Biochemist: The target is the InsJ-like helix-turn-helix domain-containing protein of insertion element IS150, from Eubacteriales, possibly just one domain of it: MPKGKPNKKYTGEFKQKVVETIQANKLSYSEATRIYDIRDIGIIHRWERIYLEEGPEGLYVERRGRACSVNGVIDL

The starting binder is a nanobody: QVQLVESGGGSVQAGGSLRLSCVASGDTSNIFMMGWFRQAPGKEREGVAALKVWTGRTYYADSVKGRFTVSLDNAKNTVYLQMNSLKPEDTALYYCAARGFSRNLGFRPENMNYWGQGTQVTVSA

Numbering runs sequentially along each chain, with no antibody scheme. Where do the two meet?

Structural biologist: On a mostly helical patch of the target. The binder's CDR1 lies by target K17 and Y36, CDR2 by F14, Y36 and the acidic D37, and CDR3 by N25, L27, E31 and I35. These structures and every change in binding are computational predictions, unconfirmed by measurement.

Biochemist: With the starting design as the baseline, what do R57Y and R103N do together?

Structural biologist: Binder R57 forms a salt bridge with target D37. Binder R103 forms one with target E31, rests on L27, and makes hydrogen bonds involving backbone with N25, K26 and R34. Predicted affinity falls steeply, and the mutant has no reliable bound structure. Losing both charge pairs is a plausible cause, though their shares can't be separated.

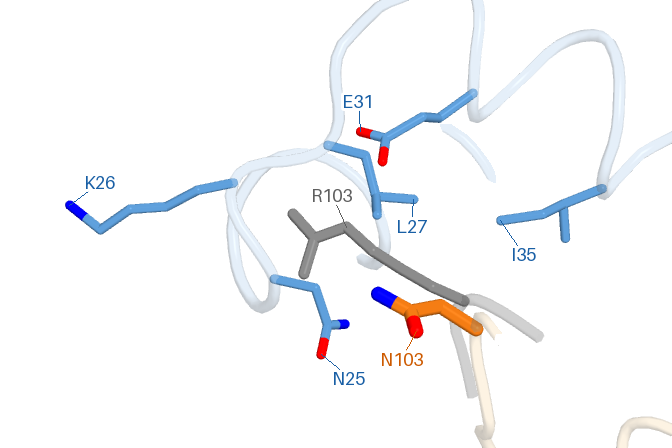
Binder R103N is overlaid on the earlier pose near target N25, L27 and E31, with the old side chain gray, the new one orange and target residues blue. Only one of the repeated predictions is pictured each time, with dashes for its possible hydrogen bonds; only those that persist from model to model count as bonds in the text.

Biochemist: What about F32L with R57V?

Structural biologist: Binder F32 lies against target K17 and Y36, while R57 pairs with target D37. There is a large decrease in predicted affinity, and the binder's placement becomes uncertain. An aromatic surface and a positive charge disappear together, so either could be responsible.

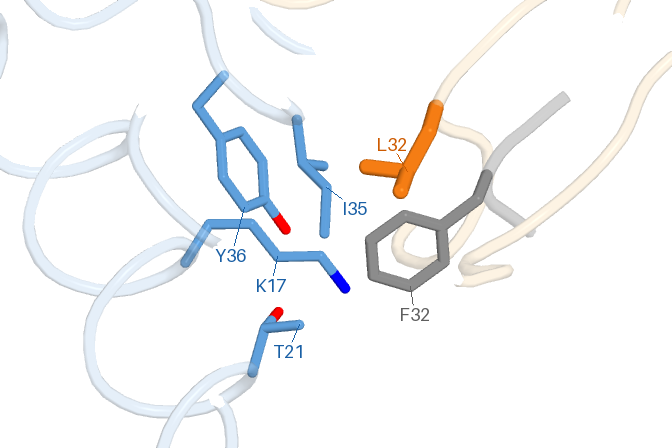
Binder F32L is shown beside target K17, T21, I35 and Y36.

Biochemist: And F32E alone?

Structural biologist: This replaces the ring against target K17 and Y36 with a carboxylate. Predicted affinity rises, and the mutant becomes the baseline. Binder E32 forms a salt bridge with K17 and a hydrogen bond with Y36, while still lying against that tyrosine. An acid probably suits this spot because it can engage the polar tips of both neighbors.

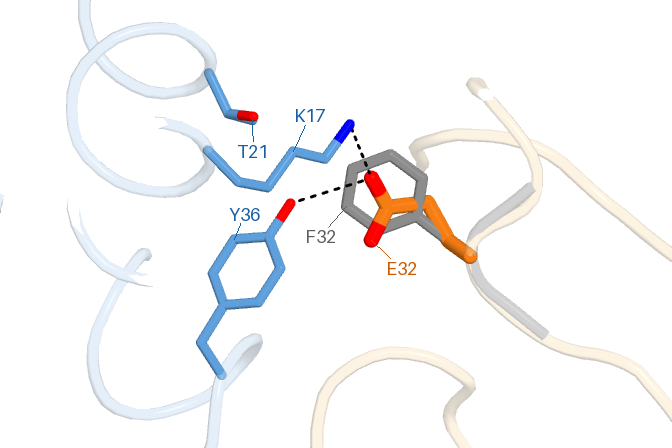
Binder F32E appears with target K17, T21 and Y36.

Biochemist: How does K52M with S102Y fare?

Structural biologist: Binder K52 donates hydrogen bonds to the backbone of target R34 and I35 and pairs with D37. Binder S102 only grazes I35. Predicted affinity falls sharply, with no dependable pose. Methionine lacks the charged amine those bonds need, and tyrosine might crowd the interface, but neither effect is isolated.

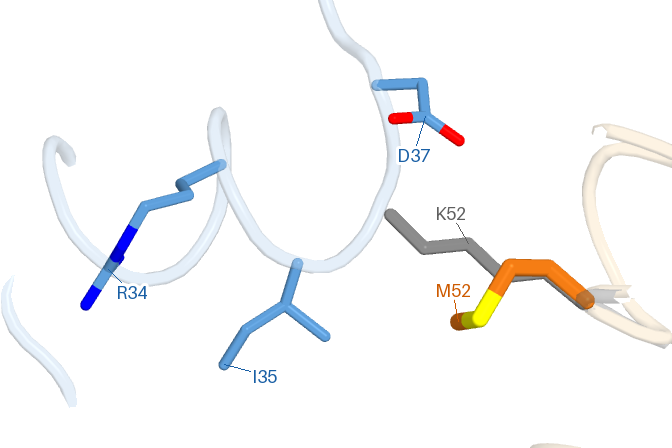
Binder K52M is superimposed on the earlier pose beside target R34, I35 and D37.

Biochemist: What happens with W54L and R57K?

Structural biologist: Binder W54 spreads across target E13, F14, K17 and Y36, and R57 has its bridge to target D37. Predicted affinity decreases greatly, and no clear binding arrangement emerges. Leucine probably can't cover what the broad indole does. Lysine keeps arginine's charge but changes its reach and geometry, so it may contribute too.

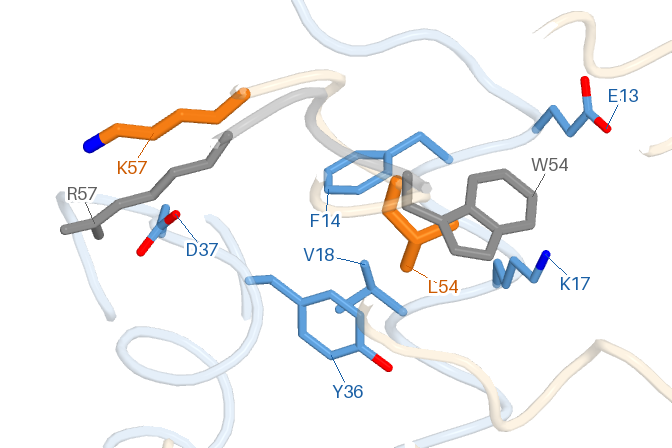
Binder W54L and R57K are drawn among target E13, F14, K17, Y36 and D37.

Biochemist: And T55S?

Structural biologist: Binder T55 touches target F14, Y36 and D37, and hydrogen bonds to D37. Predicted affinity is essentially unchanged, so the baseline keeps threonine. Serine holds on to D37, hydrogen bond included, but gives up the aromatic contacts. That suggests threonine's methyl group adds little here.

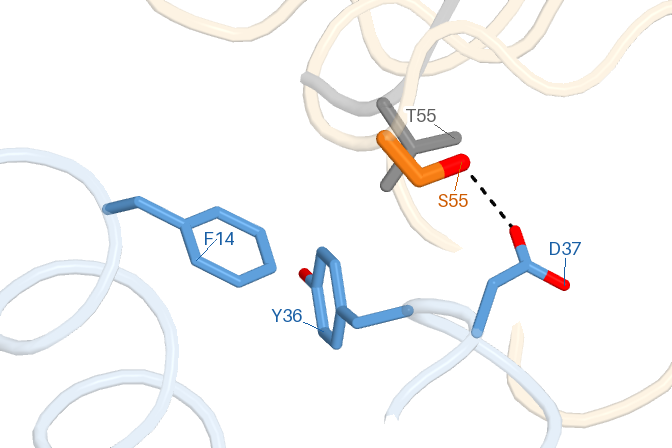
Binder T55S is shown with target F14, Y36 and D37.

Biochemist: What does S29W do?

Structural biologist: Binder S29 makes only glancing contact with target K17 in this baseline. With tryptophan, predicted affinity falls a long way. The complex is too uncertain to give new contacts, and the slight original contact doesn't explain such a loss.

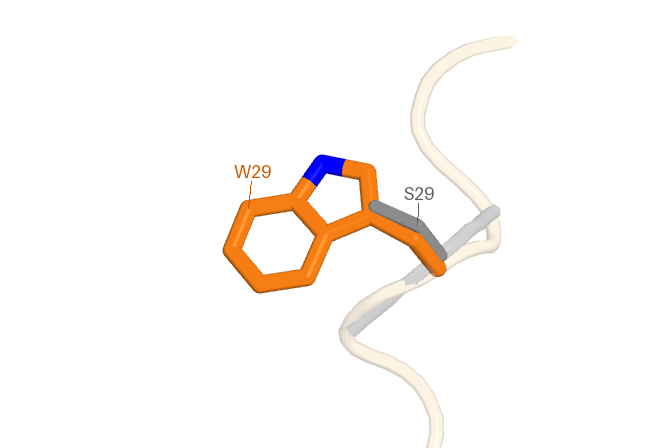
Binder S29W is overlaid on the earlier pose, with no target residue near enough to draw.

Biochemist: How about F101H in CDR3?

Structural biologist: Binder F101 nestles among target T21, N25, L27 and I35. The mutation brings a large fall in predicted affinity. The binder shifts, and histidine touches N25 and L27 but loses T21 and I35. A smaller, more polar ring seems a poor match for this partly hydrophobic surface.

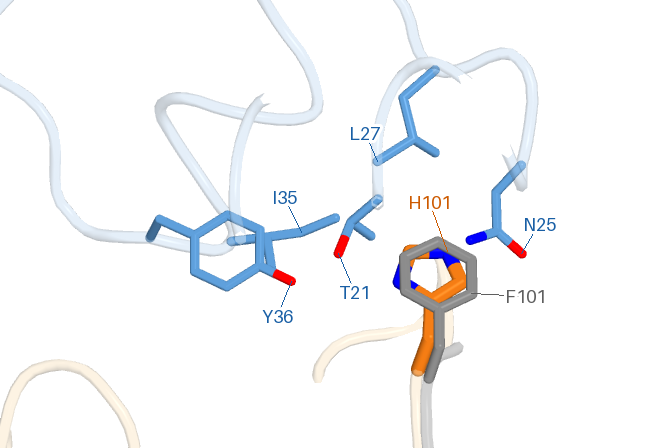
Binder F101H sits among target T21, N25, L27 and I35.

Biochemist: And R103M?

Structural biologist: In this baseline, binder R103 hydrogen bonds to the backbone of target N25, lies along L27 and pairs with E31. Predicted affinity decreases sharply, leaving no trustworthy pose. Methionine offers a long, flexible chain without charge or hydrogen bond donors, so arginine's guanidinium group is probably what matters.

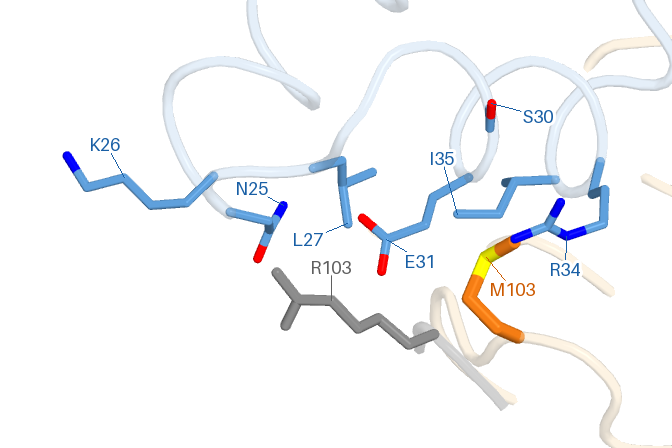
Binder R103M appears near target N25, L27, E31 and R34.

Biochemist: What if S29W comes with N30D?

Structural biologist: Binder S29 and N30 each just brush target K17. Predicted affinity increases, and both mutations enter the baseline. Binder W29 now lies against target Q16 and K17, with a backbone hydrogen bond to K17. Binder D30 still only skims K17, and binder K52 loses its bond to the target R34 backbone.

Since S29W alone is so unfavorable, N30D makes the difference between those two mutants. Its negative charge near K17 might help settle the loop, but the contacts don't establish that, and there is no mutant with N30D alone.

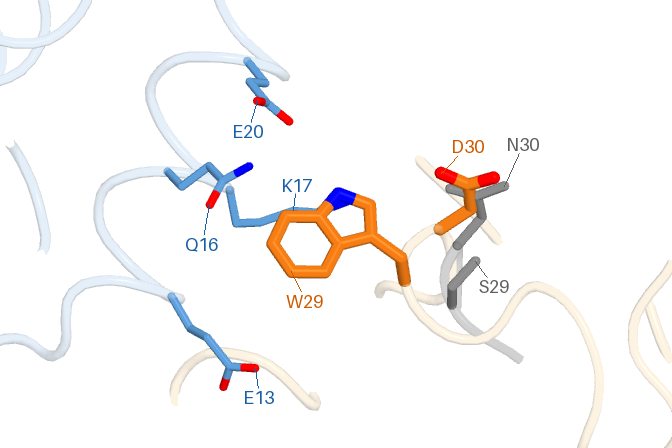
Binder S29W and N30D are shown by target E13, Q16, K17 and E20.

Biochemist: What comes of T55S together with G106D?

Structural biologist: Binder T55 touches target F14 and Y36 and bonds to D37, while binder G106 has no lasting target contact. Predicted affinity rises, and the pair is carried forward. Binder S55 keeps the D37 hydrogen bond, and D106 makes no steady contact either. Elsewhere, binder K52 and R103 each gain a hydrogen bond with target R34 involving backbone, and binder R57 settles against D37.

T55S was neutral on an earlier baseline, which hints at an indirect effect of G106D, perhaps on loop shape. The background has changed, though, so the gain can only be assigned to the pair.

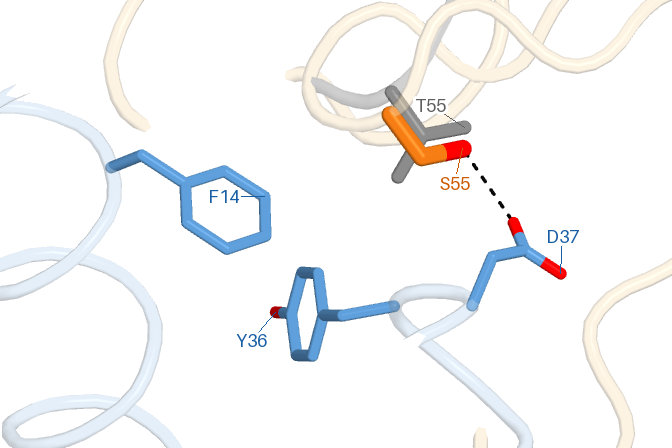
Binder T55S is drawn next to target F14, Y36 and D37.

Biochemist: How do K52H and L105F compare with that baseline?

Structural biologist: Binder K52 bonds to the backbone of target R34 and I35 and bridges to D37, whereas binder L105 scarcely reaches I35. Predicted affinity falls heavily, and the mutant can't be placed reliably. Histidine is shorter than lysine and mostly neutral, so it may miss those partners. The bulkier phenylalanine could also interfere.

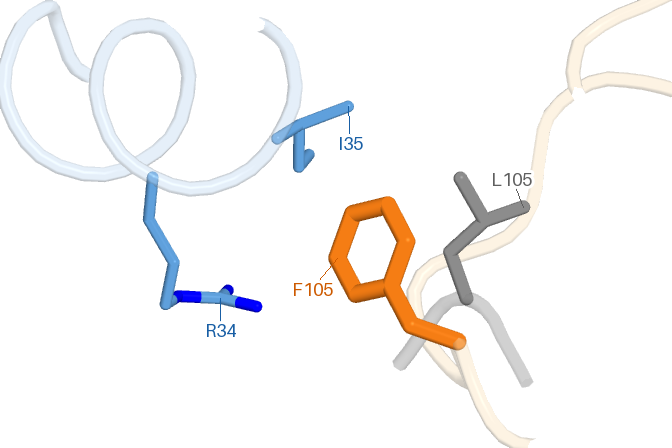
Binder L105F is superimposed on the earlier pose near target R34 and I35.

Biochemist: What about E32L?

Structural biologist: Binder E32 has its salt bridge to target K17 and its hydrogen bond to Y36. Predicted affinity decreases, so glutamate stays. Leucine rests against target I35 and Y36, while binder W29 gains contact with target E13 and binder L105 with I35. The extra packing apparently doesn't repay the lost polar bonds, consistent with glutamate also outdoing phenylalanine here.

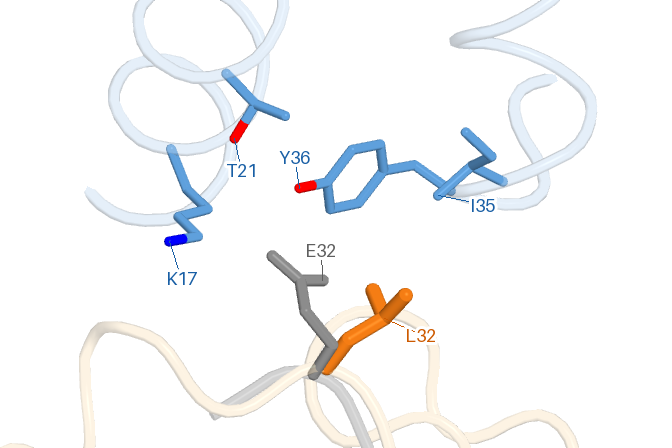
Binder E32L appears with target K17, T21, I35 and Y36.

Biochemist: And R103N by itself?

Structural biologist: Binder R103 ties together target N25, K26, L27, E31 and R34. The fall in predicted affinity is large, with no well-defined complex. Asparagine can form hydrogen bonds but is short and uncharged. Taken with R103M, this suggests the position needs reach and a positive, hydrogen-bonding tip together.

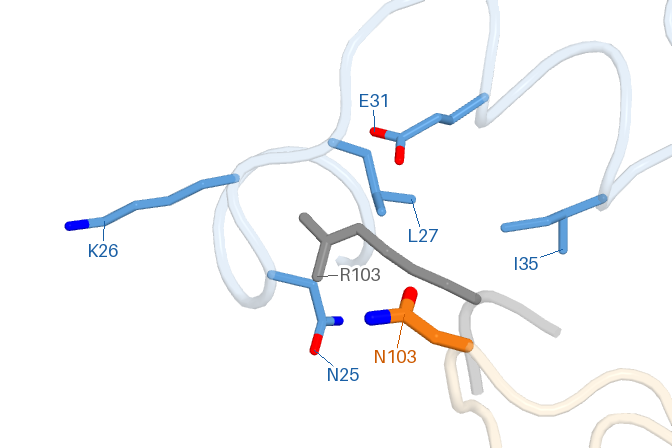
Binder R103N is overlaid on the earlier pose beside target N25, K26, L27 and E31.

Biochemist: What do S55R and S102R do?

Structural biologist: Binder S55 hydrogen bonds to target D37, and binder S102 lightly touches target I35. Predicted affinity decreases steeply, and no convincing pose remains. Although arginine could in principle pair with D37, there may be too little room for it at one or both positions.

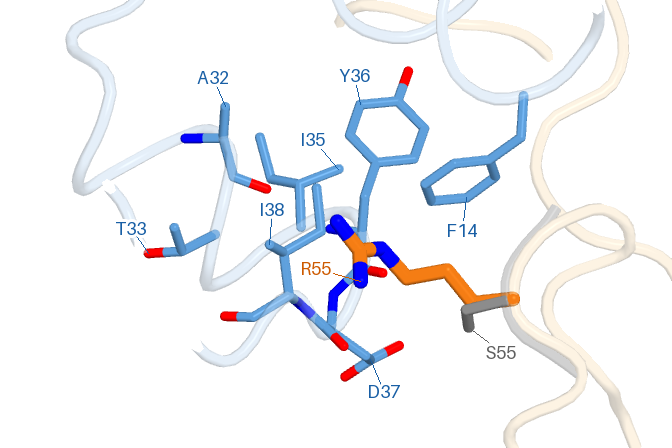
Binder S55R is laid over the earlier pose near target F14, I35, Y36 and D37.

Biochemist: How about W29Y with D30F?

Structural biologist: Binder W29 covers target Q16 and K17 and makes a backbone hydrogen bond to K17, which binder D30 only grazes. Predicted affinity falls by a wide margin. The binder moves: its Y29 keeps only the packing against K17, its F30 hardly meets that lysine, and its R103 loses the backbone bond to target R34. The smaller ring at 29, the lost charge at 30, or both may unsettle the loop.

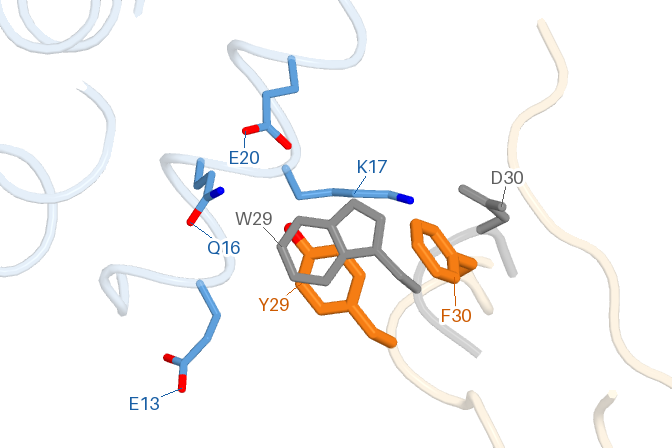
Binder W29Y and D30F are shown with target E13, Q16, K17 and E20.

Biochemist: Which design comes out best overall?

Structural biologist: The one carrying S29W, N30D, F32E, T55S and G106D. Its predicted affinity rises far above that of the start, and its interface is modelled with confidence. Its sequence is: QVQLVESGGGSVQAGGSLRLSCVASGDTWDIEMMGWFRQAPGKEREGVAALKVWSGRTYYADSVKGRFTVSLDNAKNTVYLQMNSLKPEDTALYYCAARGFSRNLDFRPENMNYWGQGTQVTVSA

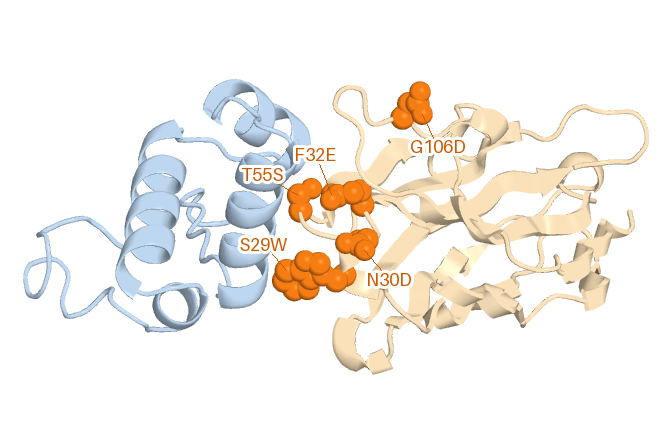
The whole final complex shows the target in pale blue and the binder in pale orange, with side chains that differ from the start as orange spheres.

Biochemist: So what does this target want from a binder?

Structural biologist: The predictions favor complementary charges around aromatic packing. Glutamate at binder 32 serves target K17 and Y36, and arginine at binder 103 reaches target E31 and the backbone of N25 and K26. Phenylalanine at binder 101 covers target T21, N25, L27 and I35. Single mutations support all three choices.

Around target D37, the favored arrangement is binder K52 and R57 with a small hydroxyl side chain at 55, while binder W54 spans target E13, F14, K17 and Y36. The case for K52, W54 and R57 is less direct, because each changes only alongside another mutation. Binder W29 is favored when accompanied by D30, and D106 in combination with S55.

The predictions argue against hydrophobic replacements for the acid at binder 32, histidine at 101, neutral residues at 103, and W29 without D30. More tentatively, they discourage replacing the basic residues at 52 and 57, shrinking 54, or adding bulk at 55, 102 and 105.